Biochemist: The target is a DUF952 domain-containing protein from Gammaproteobacteria.

Target sequence: MSYLYRVVPKKDWIEALSRGRVPRCPADSRRDRVHMNELVDVELVANLWFSVEEEPVALEVDVSGLTECLRWEARAEEPYGIWPNLYVEGIPAERVVRVLQLKKDIGNAGTGGFMLGETFNG

Starting minibinder: MTPEEFREAHLMVARINGGFKNGDLSREKTIERLKELLGKVEDPAFRAALQYFIKVAEEEPKEETLRVIKEWVIKN

This is the structural model for those sequences.
Amino acid sequence: MSYLYRVVPKKDWIEALSRGRVPRCPADSRRDRVHMNELVDVELVANLWFSVEEEPVALEVDVSGLTECLRWEARAEEPYGIWPNLYVEGIPAERVVRVLQLKKDIGNAGTGGFMLGETFNG
Amino acid sequence: MTPEEFREAHLMVARINGGFKNGDLSREKTIERLKELLGKVEDPAFRAALQYFIKVAEEEPKEETLRVIKEWVIKN
Repeated sequence: MSYLYRVVPKKDWIEALSRGRVPRCPADSRRDRVHMNELVDVELVANLWFSVEEEPVALEVDVSGLTECLRWEARAEEPYGIWPNLYVEGIPAERVVRVLQLKKDIGNAGTGGFMLGETFNG
Repeated sequence: MTPEEFREAHLMVARINGGFKNGDLSREKTIERLKELLGKVEDPAFRAALQYFIKVAEEEPKEETLRVIKEWVIKN
């Protein structure tokens, strides 16, 4: 199984449930593809580009049937590296197998930044 | 510093900046968290960056502090 991730505002996931696909952000529309993330980068992306008011969630997407639309491309803009891009009009809602919650890092030593709310052991 | 240790510390910088951005950390708490991280990081370049972020947080408006740290996180 092959999974990639997309951080979206909660309202975009709600729209996807009614319309069948996740709406593109303006940057994806300009580039005519959907930028995706690996799991290890989800928290970074959330903290870089999302506000608490947007209530972002991370969509876990099964891309195993979409390999012909998937390209791993270098980014000159940010963050540097090889990143997966999905060349589709929008992520089909039916391919989202799990919605990961992003919660504030709270507590005595907490930062208040986003962290994945589904804590996994190991 | 191993690549994994770098990645974890780098993510912690992003989390601290996110907390400051969201209003969950005051300026004073943001500085406190940066100093705590500085105490855990041994890489000289990373330590220099943290020292600079602390100075900026102490001396500049919130928006400038947020921008400086975000730009470093993006570049590194």

Structural biologist: Every structure and every effect on binding here is a computed best guess, not a measurement.

Biochemist: What does R7->L, in the binder's first helix, do?

Structural biologist: It underperforms the starting design in silico. R7 only grazes the target's V40, yet with leucine the binder has no reliable placement. So faint a contact does not explain the loss, though arginine's reach or charge may matter. The starting design remains the current lead.

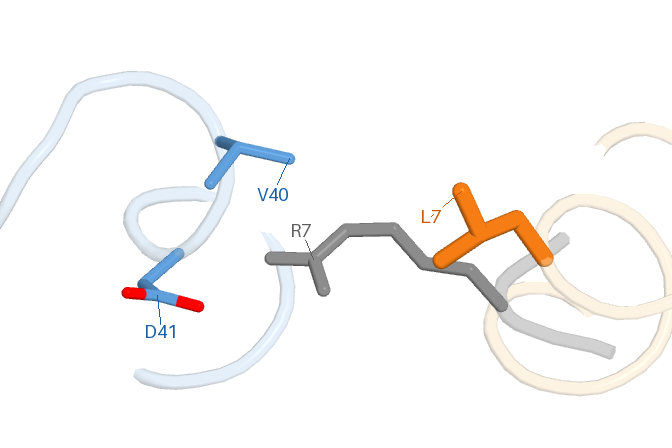
R7->L near the target's V40 and D41, with the old side chain gray, the new one orange and target residues blue. Only one of the repeated predictions is pictured each time, with dashes for its possible hydrogen bonds; a bond that most other predictions lack is treated as absent in the text.

Biochemist: And R15->E, further along that helix?

Structural biologist: Computed binding drops sharply. R15 forms a salt bridge with the target's E43 and rests against its T111. Glutamate puts a negative charge where it would face another, and the mutant's position becomes uncertain. Repulsion probably compounds the loss of the bridge.

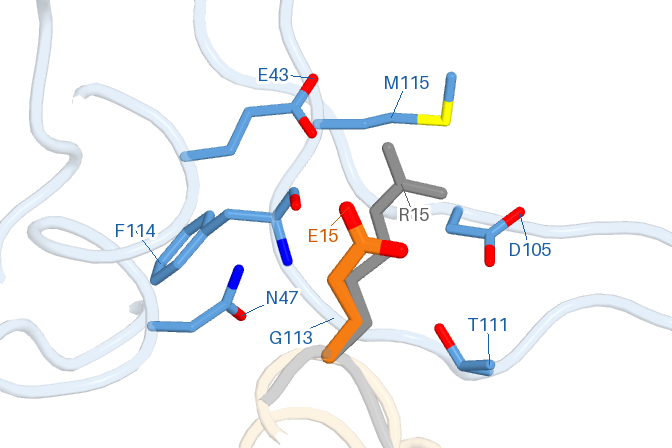
R15->E laid onto the current lead's pose, with target residues including E43, T111 and M115.

Biochemist: How does G19->D, also in helix 1, fare?

Structural biologist: That is a large predicted loss. G19 brushes the target's loop residue T111 and the adjoining strand residues G112 and G113. With aspartate, no dependable binding arrangement emerges. Glycine has no side chain, so it likely lets the helix approach where a charged group cannot fit.

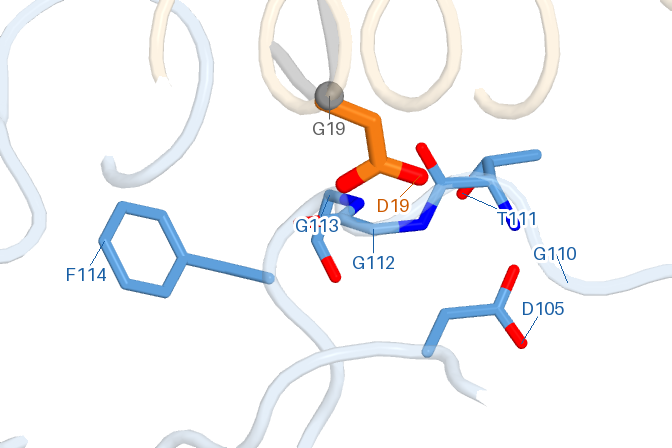
G19->D laid onto the current lead's pose, with target residues including T111, G112 and G113.

Biochemist: What about D24->Q, in the loop after helix 1?

Structural biologist: It performs about the same in silico, so it is not kept. D24 makes a salt bridge with the target's K104 and touches G112. Glutamine still touches both but has no charge for the bridge, while the binder's K75 gains contact with the target's E78. The bridge appears dispensable.

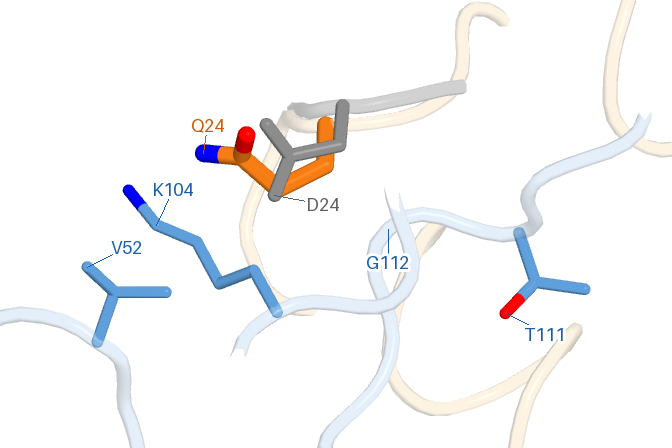
D24->Q beside the target's V52, K104, T111 and G112.

Biochemist: What happens with R33->I in helix 2?

Structural biologist: Computed binding holds level, and the lead stays. R33 hydrogen-bonds to the backbone of the target's loop at N108, A109 and G110. Isoleucine cannot do that and merely skims G110 and T111. Meanwhile, the binder's I74 and K75 meet the target's P79 and E78, respectively. Either those contacts compensate or the hydrogen bonds contribute little.

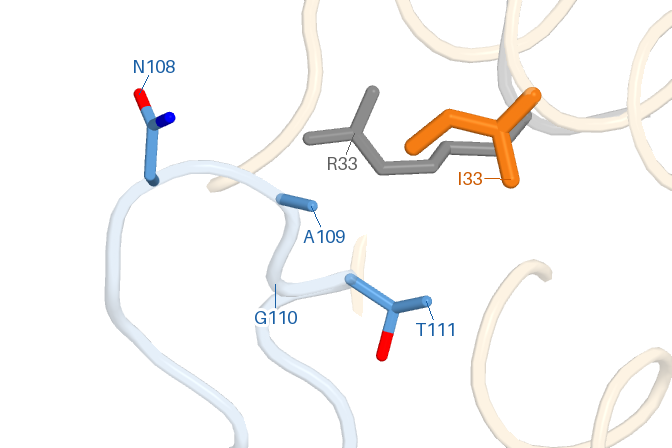
R33->I beside the target's N108, A109, G110 and T111.

Biochemist: Back in helix 1, what does R15->A give?

Structural biologist: A clear predicted loss, though smaller than with glutamate. Alanine cannot form the bridge to the target's E43, and the binder's placement is again doubtful. Since alanine brings no repelling charge, this suggests that arginine itself contributes something valuable.

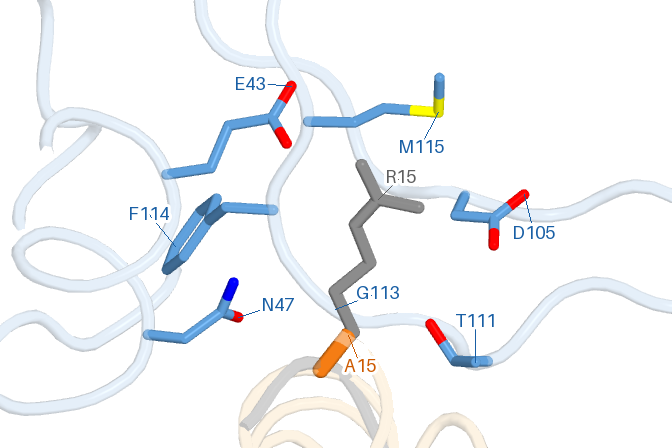
R15->A with target residues including E43, N47 and T111.

Biochemist: And A45->E in helix 3?

Structural biologist: There is no real predicted change, and it is not adopted. Neither side chain makes lasting contact with the target, so the added charge presumably sits too far away to matter.

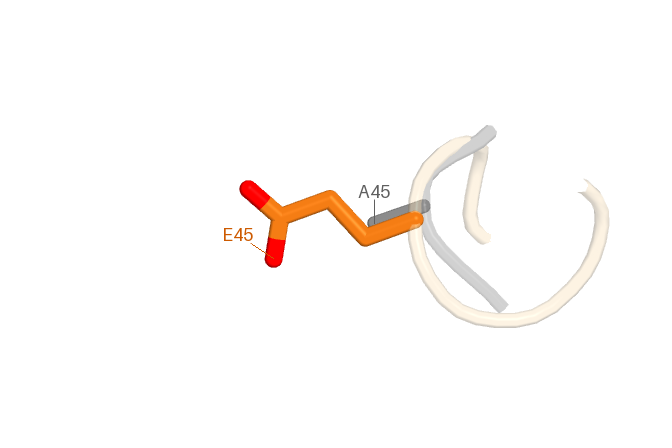
A45->E, with no target residue close enough to be drawn.

Biochemist: How does H10->K in helix 1 compare?

Structural biologist: It ties with the current lead in silico and is set aside. H10 lies against the target's helical residue L44, whereas lysine finds no consistent partner. That histidine contact seems to be worth little here.

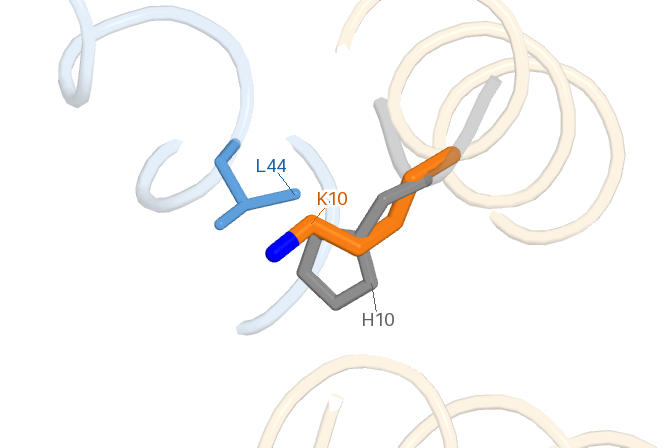
H10->K beside the target's L44.

Biochemist: What about A14->S, one turn along?

Structural biologist: Computed binding goes down. A14 lightly touches the target's L44 and N47, and with serine the binder cannot be placed with confidence. A hydroxyl may be awkward to bury beside leucine, and serine also favors helices less than alanine does. The contacts cannot separate those explanations.

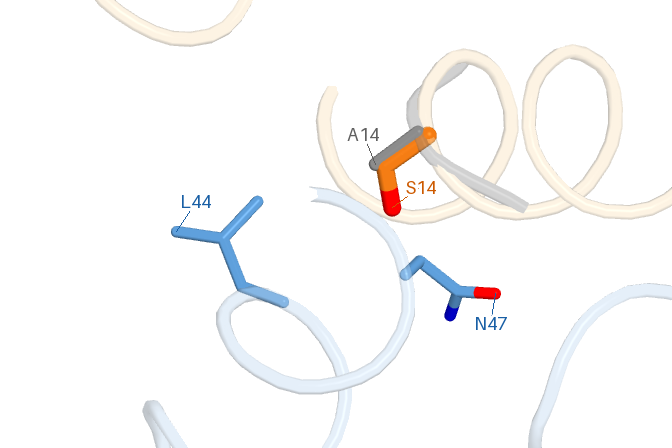
A14->S beside the target's L44 and N47.

Biochemist: What does L25->K do in the binder's loop?

Structural biologist: Predicted binding is essentially unchanged, so the starting design still leads. L25 leans on the target's T111. Lysine keeps that contact, reaches G112 and hydrogen-bonds to the backbone of G107 and G110. The binder's N22 also bonds to the target's G112 backbone. Hydrogen bonds at a flexible surface may only replace ones made with water, which could explain why they bring no advantage.

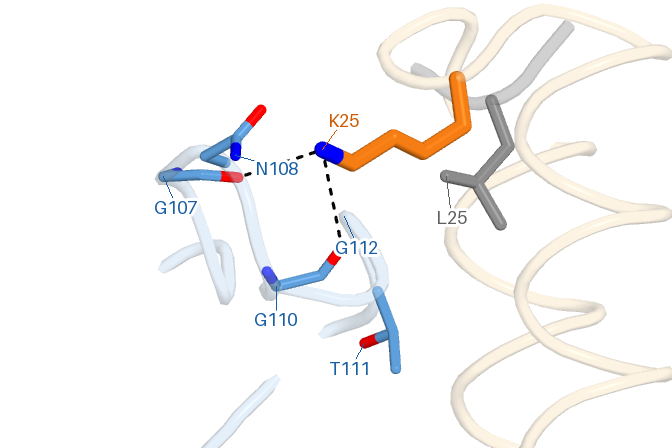
L25->K with target residues including G107, G110, T111 and G112.

Biochemist: And N17->F in helix 1?

Structural biologist: It outperforms the starting design in silico by a wide margin and becomes the current lead. N17 has no persistent contact with the target, but phenylalanine settles against N47 and L48 on the target's helix. The ring probably covers nonpolar surface that the shorter, polar asparagine leaves unused. The binder's I74 and K75 also pick up the target's P79 and E78, but both contacts appear with the neutral R33->I too, so the ring is the likelier cause.

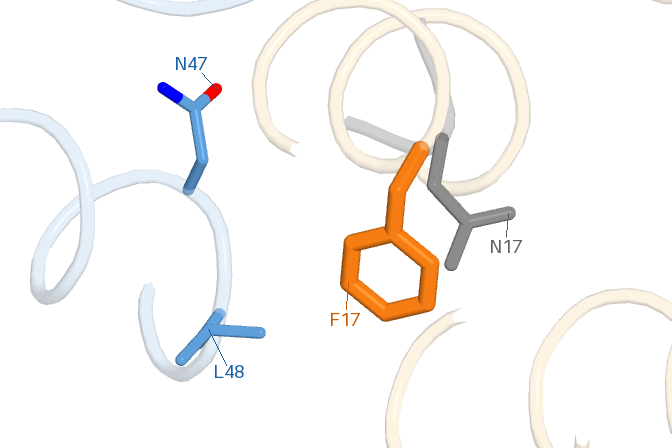
N17->F beside the target's N47 and L48.

Biochemist: With F17 in place, how does R15->F fare?

Structural biologist: Computed binding falls steeply, so arginine stays. In this lead, R15 bridges to the target's E43 and lies against T111 and M115. Phenylalanine offers bulk without charge, and the predicted arrangement becomes unreliable. Taken with the glutamate and alanine mutants, this suggests the site needs a long, flexible, positive side chain.

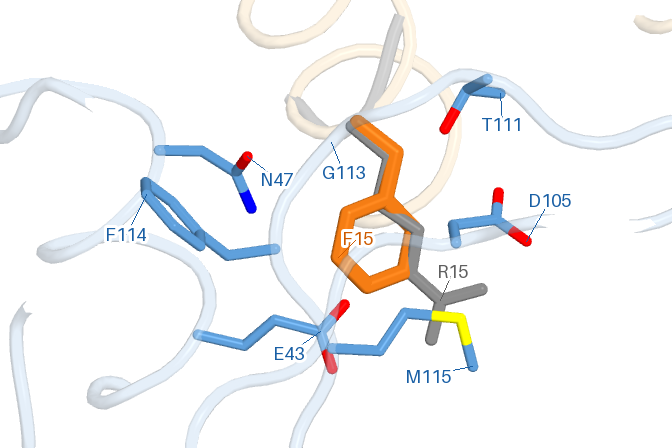
R15->F laid onto the current lead's pose, with target residues including E43, T111 and M115.

Biochemist: What does H10->K do on this background?

Structural biologist: It gives a clear predicted gain and joins F17 in the current lead. Lysine now touches the target's L44, as histidine does, presumably through its hydrocarbon stem. The binder's I74 loses contact with the target's L48. These contacts do not account for the gain, but the same mutation is neutral without F17, so its value seems to depend on context.

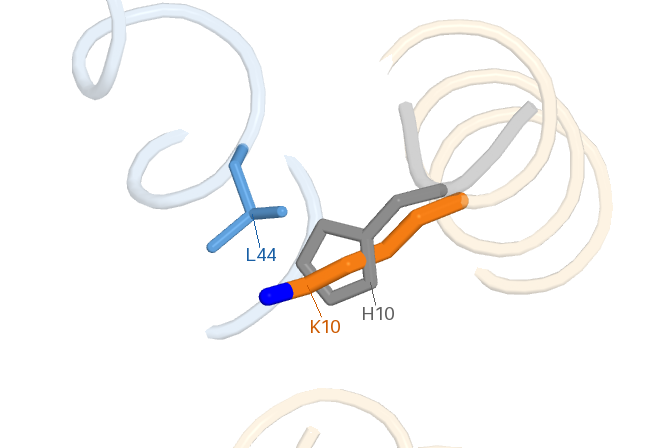
H10->K beside the target's L44, in the binder carrying F17.

Biochemist: What about D24->A in the loop?

Structural biologist: Computed binding hardly moves, and D24 is retained. Alanine gives up the salt bridge to the target's K104 but still touches G112. As with glutamine, losing the charge costs little, perhaps because water weakens a bridge at the edge of the interface.

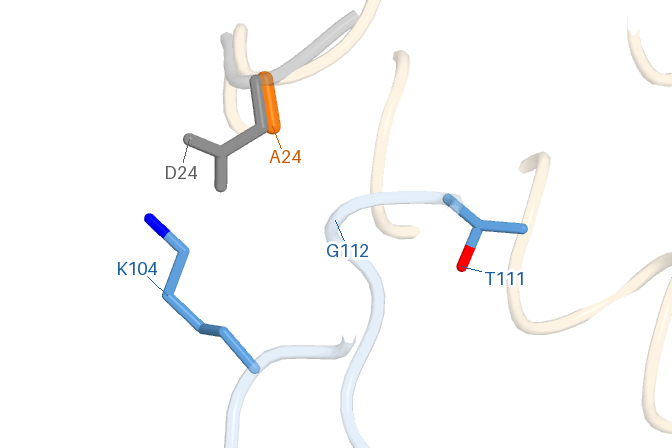
D24->A beside the target's K104, T111 and G112.

Biochemist: How does G18->S in helix 1 perform?

Structural biologist: Computed binding goes up, and this mutant becomes the current lead. G18 only just reaches the target's N47 and G113, while serine sits firmly against N47. The binder's F17 loses its contact with N47, and its K21 loses hydrogen bonds to the target's backbone at N47 and F50. Serine may fill a small gap and steady the helix enough to outweigh those losses.

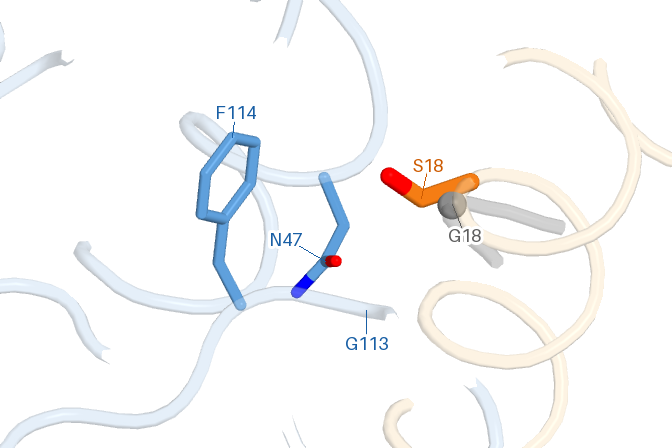
G18->S beside the target's N47, G113 and F114.

Biochemist: And L66->A in helix 4?

Structural biologist: It roughly matches the current lead in silico and is not carried forward. Neither residue has a stable contact with the target, but other positions shift. The binder's K70 and I74 gain contact with the target's L48, while its K10 and V73 lose L44. Removing bulk may let the helices resettle, trading one contact for another.

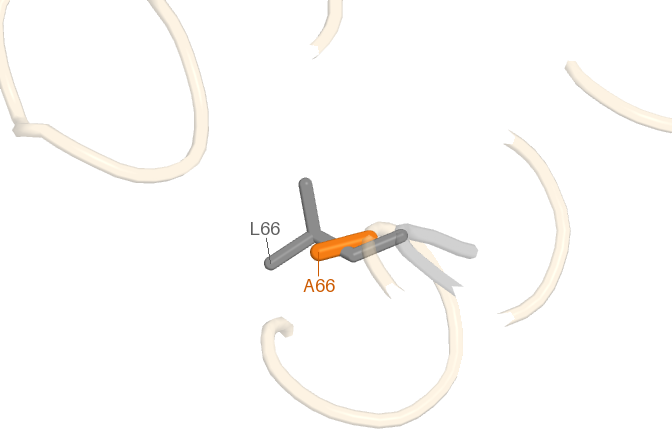
L66->A, with no target residue near enough to be drawn.

Biochemist: Which design is best overall?

Structural biologist: The one carrying H10->K, N17->F and G18->S. It far outperforms the starting design in silico, and its interface is predicted with confidence.

Its sequence: MTPEEFREAKLMVARIFSGFKNGDLSREKTIERLKELLGKVEDPAFRAALQYFIKVAEEEPKEETLRVIKEWVIKN

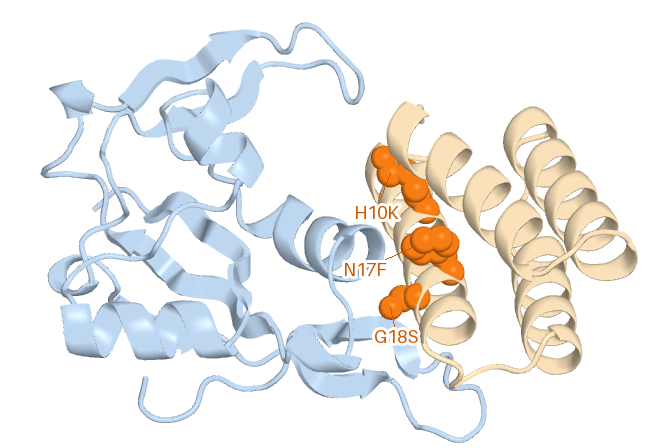
The whole final complex, with the target pale blue, the binder pale orange and the side chains that differ from the start as orange spheres.

Biochemist: So what does this target want from a binder?

Structural biologist: The predictions favor a binder whose first helix pairs a charged anchor with close nonpolar packing. The anchor is arginine at binder position 15, bridging to the target's E43 and lying along T111, G113 and M115. The biggest predicted gain comes from phenylalanine at 17, against the target's L48. With that in place, lysine is preferred at 10, beside L44, and serine at 18, against N47.

The binder's L11 and, from helix 4, K70, V73 and I74 complete the cover over the target's L44, L48 and W49, although no mutation tests them directly. The polar contacts of the binder's D24 and R33 look expendable, and extra hydrogen bonds from position 25 bring no computed benefit.

The predictions also favor keeping the binder's R7, A14 and G19, light as their contacts are. The mutations to avoid are leucine at 7, serine at 14, aspartate at 19, and glutamate, alanine or phenylalanine in place of R15.